The target was a PqqD family protein from Elusimicrobiota bacterium.

Target sequence: MIYNQGMGYKPKKGLAHREIDGSVYIVDAAGSRLHRLNGTGSFIWKNLASGKTPGSIAAALRKEFEVSGEEASADTEDFIRELEKAGLVEEK

Starting binder sequence: NNVMSEESLDKFLEEARELIKKGKGKEALIKALEYVFEFLNEFKGKAPKEFLKRVRKILYEVFEELKKEGFKEEIEFVGGEIMVLLAKI

Co-folded model of the target and the binder:
Amino acid sequence: MIYNQGMGYKPKKGLAHREIDGSVYIVDAAGSRLHRLNGTGSFIWKNLASGKTPGSIAAALRKEFEVSGEEASADTEDFIRELEKAGLVEEK
Amino acid sequence: NNVMSEESLDKFLEEARELIKKGKGKEALIKALEYVFEFLNEFKGKAPKEFLKRVRKILYEVFEELKKEGFKEEIEFVGGEIMVLLAKI
């Protein structure tokens, strides 16, 4: 499980990130990596950075990308899990 | 294998500056970020020291040019952290 019932996730403190030409780039100094997110990943990331909950993000993803609610929820959950595994987000 | 070289770095600089001259600063910025992405992936922080020094110098020059072309915020947010990262490896 990549969420808890109460709070959600936020970008890990101290990560430099910026959207450039529709893609979010994240400088991961601790991992000596530059991450480049795709369109849906960039959308999810920006909403996490603005404080949205996973449920709210899934609802927004559904509308923005015209996918089913089930697909939007799964994509959001899977991507946040990937971010957590990569050390890019933390529970708030 | 180490496909990135002095020749690839020189080609990157030439292409980036040409894009900037043509008013395609965003494309030059993306090219620089992709160069960094490929560089870090290929060497994983263990590039030859003299090559790393040149990469840092060239990237600094391109980033400074891009600041003048309207990309100050992009460079300050991610470019600066890239320079810090490259200084540590």

All structures and effects on binding were predicted computationally, not measured.

The first mutant of the binder, p.Lys26Ala/p.Phe77Glu, was predicted to bind more weakly than the starting design. In helix 2, Ala26 still touched target Asp21 but lacked the charge for the salt bridge Lys26 had made, a plausible cost. In helix 4, Glu77 lay against target Arg18 as phenylalanine had, without forming a salt bridge. Binder Glu34 also lost its hydrogen bond to target Tyr25. The starting sequence remained the working design.

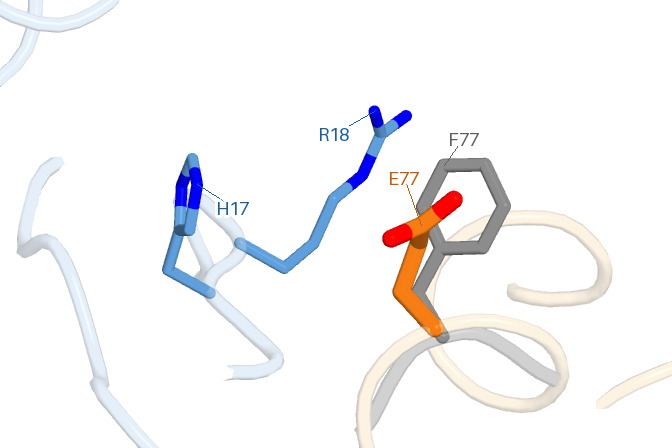
The p.Phe77Glu mutation near target His17 and Arg18, with the old side chain gray, the new one orange and target residues blue. These views use one predicted model apiece and draw its polar contacts as dashes; only those that persist from model to model count as bonds in the text.

Predicted binding was also weaker with p.Leu33Val/p.Phe37Gln. These helix 2 positions had rested against target Tyr25 and Leu34, respectively. Shortening one side chain and making the other polar may have loosened that hydrophobic contact, but the mutant could not be placed reliably on the target.

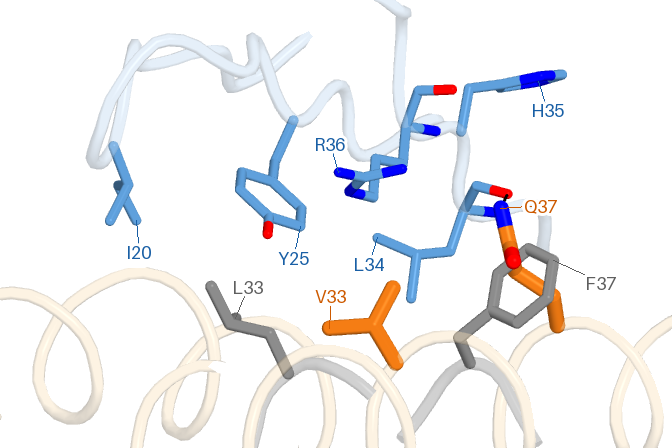
The p.Leu33Val/p.Phe37Gln mutations beside target Ile20, Tyr25 and Leu34.

The p.Glu34Asn/p.Val78Ala pair was computed to be highly unfavorable. Binder Glu34 had hydrogen-bonded to target Tyr25 and formed a salt bridge with Arg36, while binder Val78 had nestled against target His17, Arg18 and Val27. Asparagine is uncharged and alanine fills less space, but with no dependable model of the complex, neither could be singled out.

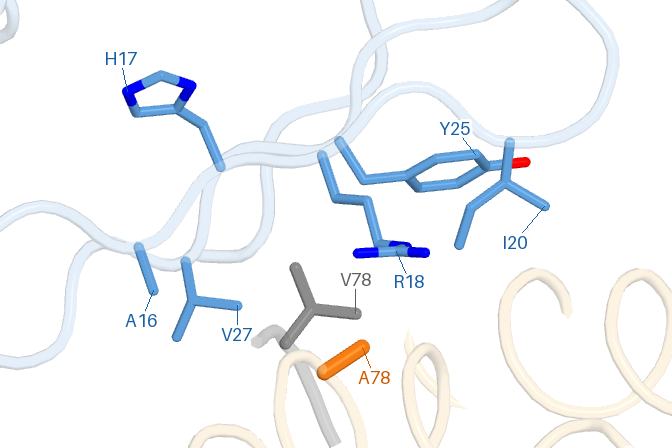
The p.Val78Ala mutation among target His17, Arg18 and Val27.

In helix 4, p.Glu74Tyr/p.Glu81Val was predicted to impair binding. Tyr74 kept the contact with target Ile20 and added Arg18, whereas Val81 traded target Ala16 and Val27 for Leu34. The binder shifted, parting its Lys26 from target Asp21 and breaking the hydrogen bond from its Glu34 to target Tyr25. The new nonpolar contacts apparently did not repay those losses.

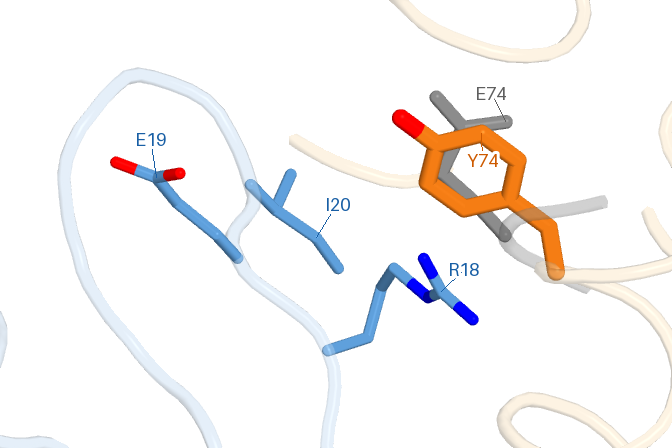
The p.Glu74Tyr mutation beside target Arg18, Glu19 and Ile20.

With p.Lys21Glu/p.Phe77Glu, predicted binding was stronger, and this mutant became the working design. Binder position 21, in helix 1, made no lasting target contact before or after. Glu77 this time formed a salt bridge with target Arg18, which binder Glu74 now also touched. Pairing an acid with the arginine, while binder Lys26 was retained, was the likeliest explanation, although an indirect contribution from Glu21 could not be excluded.

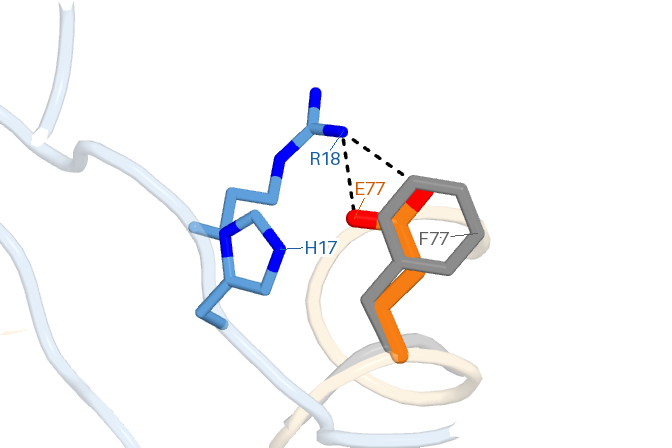
The p.Phe77Glu mutation with target His17 and Arg18.

The p.Glu34Leu/p.Glu77Tyr mutant was predicted to bind far more weakly than the new working design, and its position on the target was uncertain. It removed the acids that had paired with target Arg36 and Arg18. Neither replacement can form a salt bridge, and leucine could not maintain the hydrogen bond to target Tyr25.

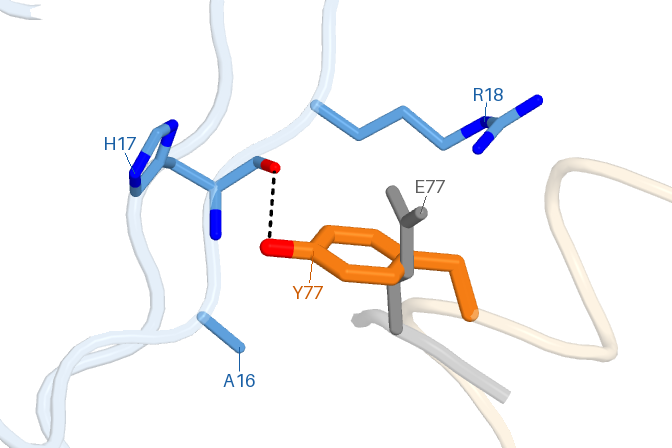
The p.Glu77Tyr mutation near target Ala16, His17 and Arg18.

For p.Leu29Met/p.Glu77Arg, the computed effect was strongly unfavorable. Binder Leu29, in helix 2, had leaned on target Ile20, and methionine kept that position hydrophobic. Arg77, however, put a positive charge where an acid had paired with target Arg18. Repulsion was a reasonable suspect, though no trustworthy arrangement emerged to confirm it.

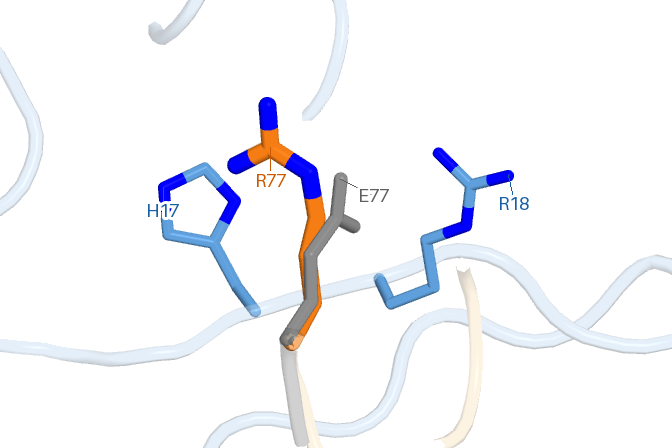
The p.Glu77Arg mutation next to target His17 and Arg18.

Combining p.Lys26Arg/p.Ile82Leu was predicted to impair binding severely. Binder Lys26 had formed the salt bridge with target Asp21, and Ile82, in helix 4, had touched target Val27. Charge and hydrophobicity were preserved, so side-chain shape may have mattered, but the complex was too uncertain for contacts to explain the result.

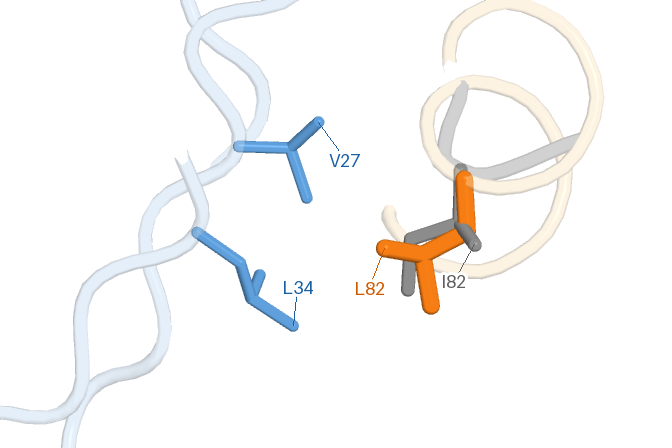
The p.Ile82Leu mutation near target Val27 and Leu34.

Predicted binding fell sharply with p.Leu33Val/p.Phe37Ile, which yielded no reliable placement. Binder Leu33 had met target Tyr25, and Phe37 had covered target Leu34 and Arg36. Both replacements were hydrophobic but beta-branched, a shape that helices accommodate less readily. Val33 had now appeared in two mutants with weaker predicted binding, suggesting that it might not reach the tyrosine.

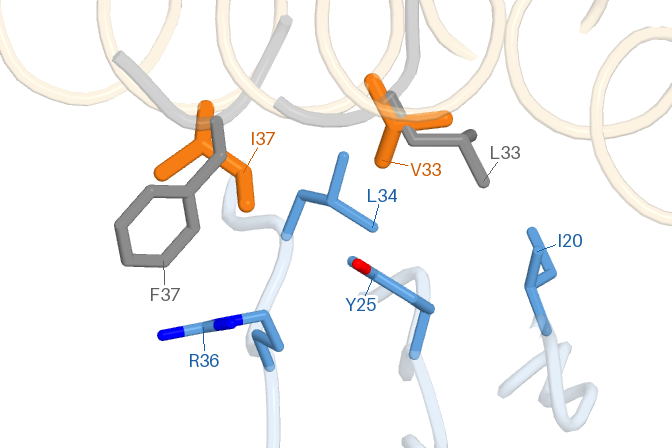
The p.Leu33Val/p.Phe37Ile mutations facing target Tyr25, Leu34 and Arg36.

The helix 2 mutant p.Glu34Tyr/p.Val36Ile was computed to be very unfavorable. Tyrosine removed the charge with which binder Glu34 had engaged target Arg36, and isoleucine added bulk where binder Val36 already touched target Leu34. Either could have disturbed the fit, and the binder's location was too doubtful to distinguish them.

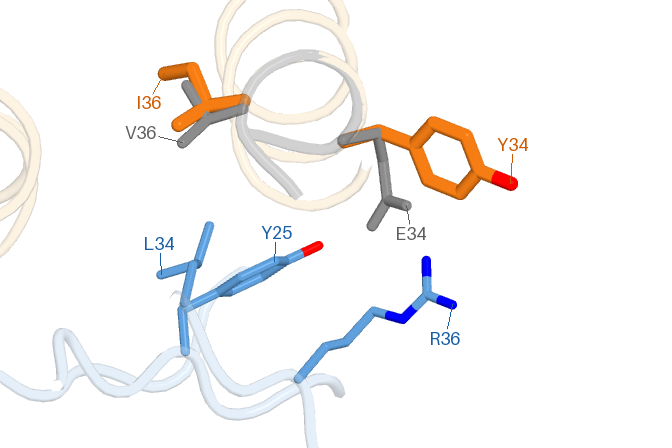
The p.Glu34Tyr/p.Val36Ile mutations, laid onto the working design's pose, with target Tyr25, Leu34 and Arg36.

Much weaker binding was predicted for p.Val78Tyr/p.Glu81Leu. Binder Val78 had only grazed target His17, Arg18 and Val27, while Glu81 had lain against target Ala16 and Val27. Light contact need not mean spare room, and the tyrosine ring may have crowded this surface. No credible complex was available to test that idea.

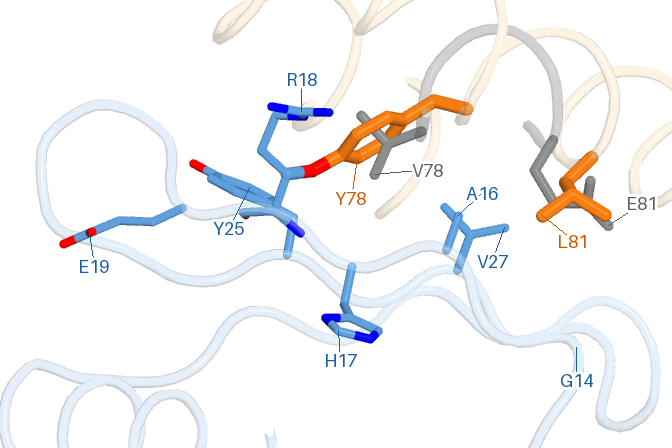
The p.Val78Tyr/p.Glu81Leu mutations near target Ala16, His17, Arg18 and Val27.

The p.Phe43Leu/p.Leu85Ile mutant was predicted to improve binding and replaced the working design. Binder position 43, in a loop, had no persistent target contact in either form. In helix 4, Leu85 had touched target Ser32, whereas Ile85 reached Ala29 as well, and binder Lys88 gained a hydrogen bond to the backbone of target Ala30. Isoleucine may have seated this end of the helix better, though its effect was not separated from that of Leu43.

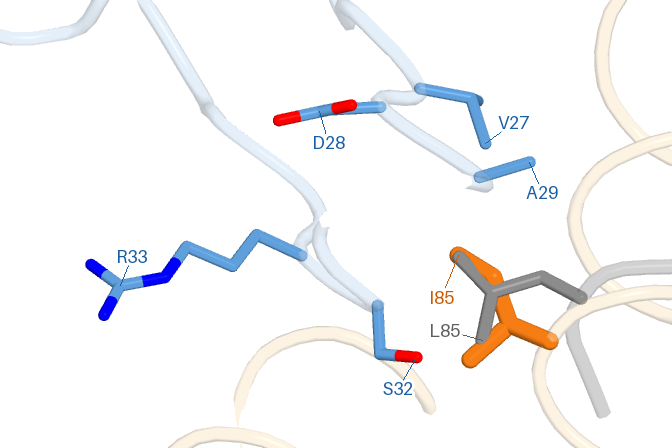
The p.Leu85Ile mutation beside target Ala29 and Ser32.

Introducing p.Phe37Ser/p.Leu40Ala made predicted binding far weaker. Binder Phe37 had lain over target Leu34 and Arg36, and Leu40 had brushed target Ser32, Arg33 and Leu34. Shrinking both together may have stripped too much nonpolar surface from helix 2, although the mutant could not be positioned with any certainty.

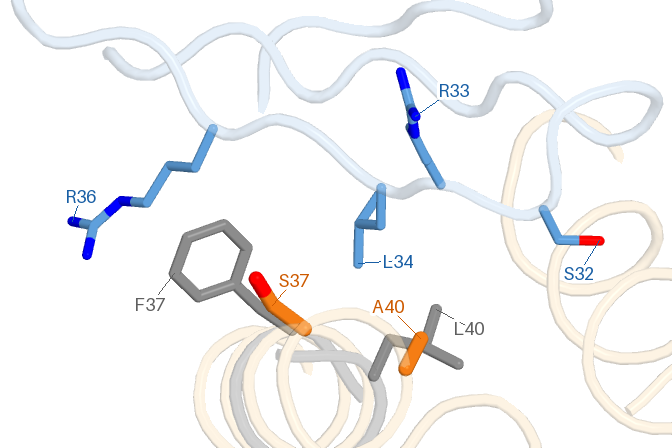
The p.Phe37Ser/p.Leu40Ala mutations opposite target Ser32, Arg33, Leu34 and Arg36.

The computed effect of p.Lys26Glu/p.Leu33Phe was markedly unfavorable. Phe33 kept the contact with target Tyr25 and extended to Ile20, but Glu26 put a negative charge close to target Asp21 in place of the salt bridge. Binder Ile82 also left target Val27, and binder Lys88 lost its hydrogen bond to target Ala30. Charge repulsion probably contributed, so the value of Phe33 alone stayed unknown.

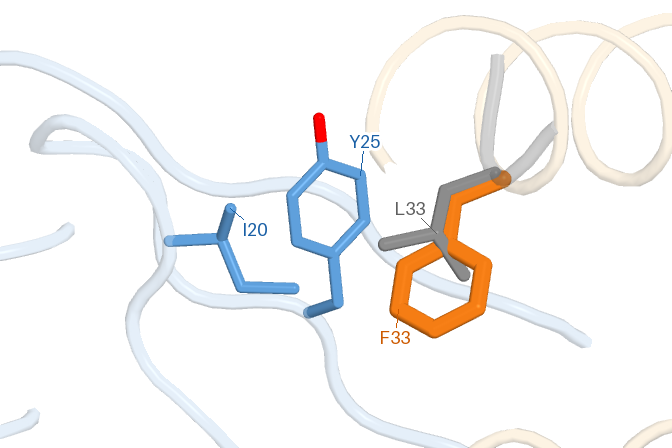
The p.Leu33Phe mutation beside target Ile20 and Tyr25.

Stronger binding was predicted for p.Phe37Gly/p.Glu81Ala, which was carried forward as the working design. Gly37 kept only a faint contact with target Leu34, and Ala81 retained target Val27 while giving up Ala16. Binder Glu34 lost both its hydrogen bond to target Tyr25 and its salt bridge with Arg36. These losses did not explain the gain, though removing a charge from beside nonpolar Val27 may have helped. The result also showed that Phe37 was dispensable in this combination.

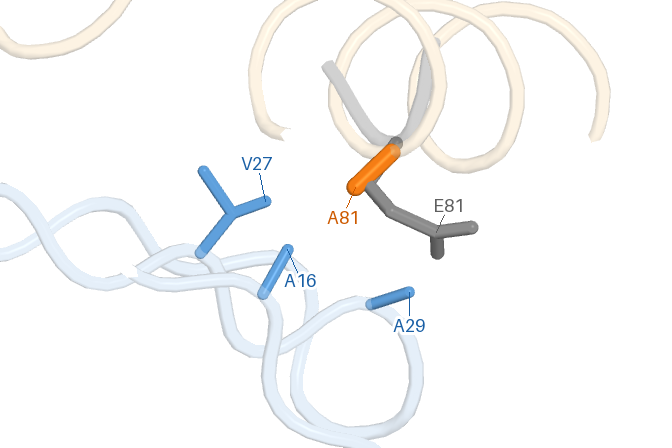
The p.Glu81Ala mutation near target Ala16, Val27 and Ala29.

The p.Glu73Met/p.Val78Ala mutant was predicted to impair binding greatly, and no dependable complex was obtained. In helix 4, methionine could not keep Glu73's salt bridge with target Arg18, and alanine offered less surface than Val78 had presented to target Ala16, His17 and Val27. Every replacement of Val78 had accompanied a large predicted loss, though always alongside another mutation.

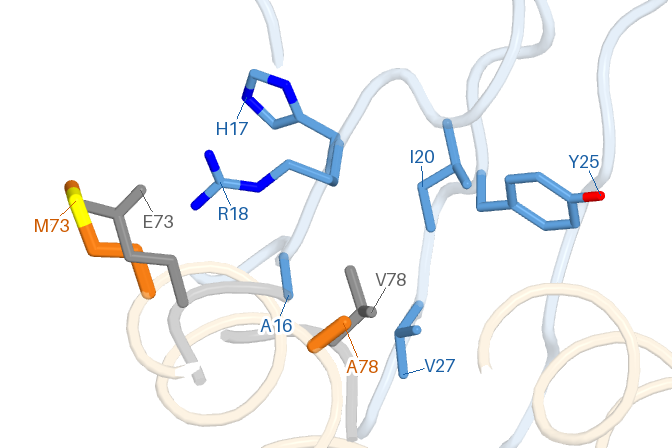
The p.Val78Ala/p.Glu73Met mutations with target Ala16, His17, Arg18 and Val27.

For p.Leu40Glu/p.Ile85Phe, predicted binding was much weaker. Where Leu40 had made only light contacts, Glu40 lay against target Arg33 and hydrogen-bonded to the backbone of target Leu34. Phe85 kept target Ser32 but lost Ala29, and binder Glu74 slipped off target Arg18. The ring may have been too bulky, or the new acid may have been costly to shield from water.

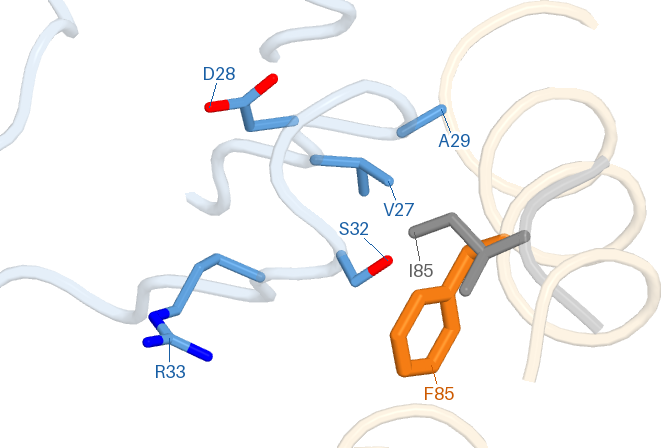
The p.Ile85Phe mutation near target Ala29, Ser32 and Arg33.

The best design overall carried p.Lys21Glu/p.Phe37Gly/p.Phe43Leu/p.Phe77Glu/p.Glu81Ala/p.Leu85Ile. It was predicted to bind far more strongly than the starting design, with a confidently modelled interface.

Final binder sequence: NNVMSEESLDKFLEEARELIEKGKGKEALIKALEYVGEFLNELKGKAPKEFLKRVRKILYEVFEELKKEGFKEEIEEVGGAIMVILAKI

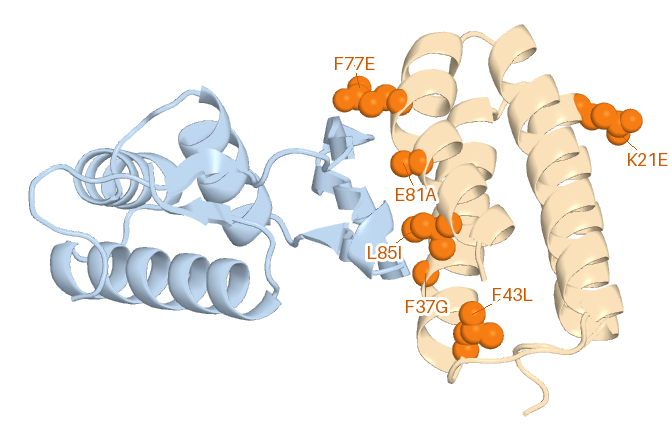
The whole final complex, with the target pale blue, the binder pale orange and side chains that differ from the start as orange spheres.

The predictions favored a binder that matched two charged sites on this target. Target Arg18 was best met by acids on helix 4, where Glu73, Glu74 and Glu77 all formed salt bridges with it in the final model. Target Asp21 was best met by lysine at binder position 26, with Ile30 alongside. The polar contacts of binder Glu34 were absent from the final model, although no mutant replacing that residue was favored.

Elsewhere, the predictions favored aliphatic side chains of modest size. On helix 2, Leu29, Leu33 and Val36 met target Ile20, Tyr25 and Leu34, respectively. On helix 4, Val78, Ala81 and Ile82 gathered around target Val27, Ile85 fitted against target Ala29 and Ser32, and Lys88 hydrogen-bonded to the backbone of target Ala29 and Ala30. Binder position 37 tolerated glycine when paired with Ala81.

Because mutations came in pairs, the cautions apply to combinations more firmly than to single residues. The predictions disfavored mutants that placed like charges opposite target Arg18 or Asp21, removed the acids around Arg18, shortened binder Leu33, replaced binder Leu40 or Val78, or put an aromatic ring at binder position 85.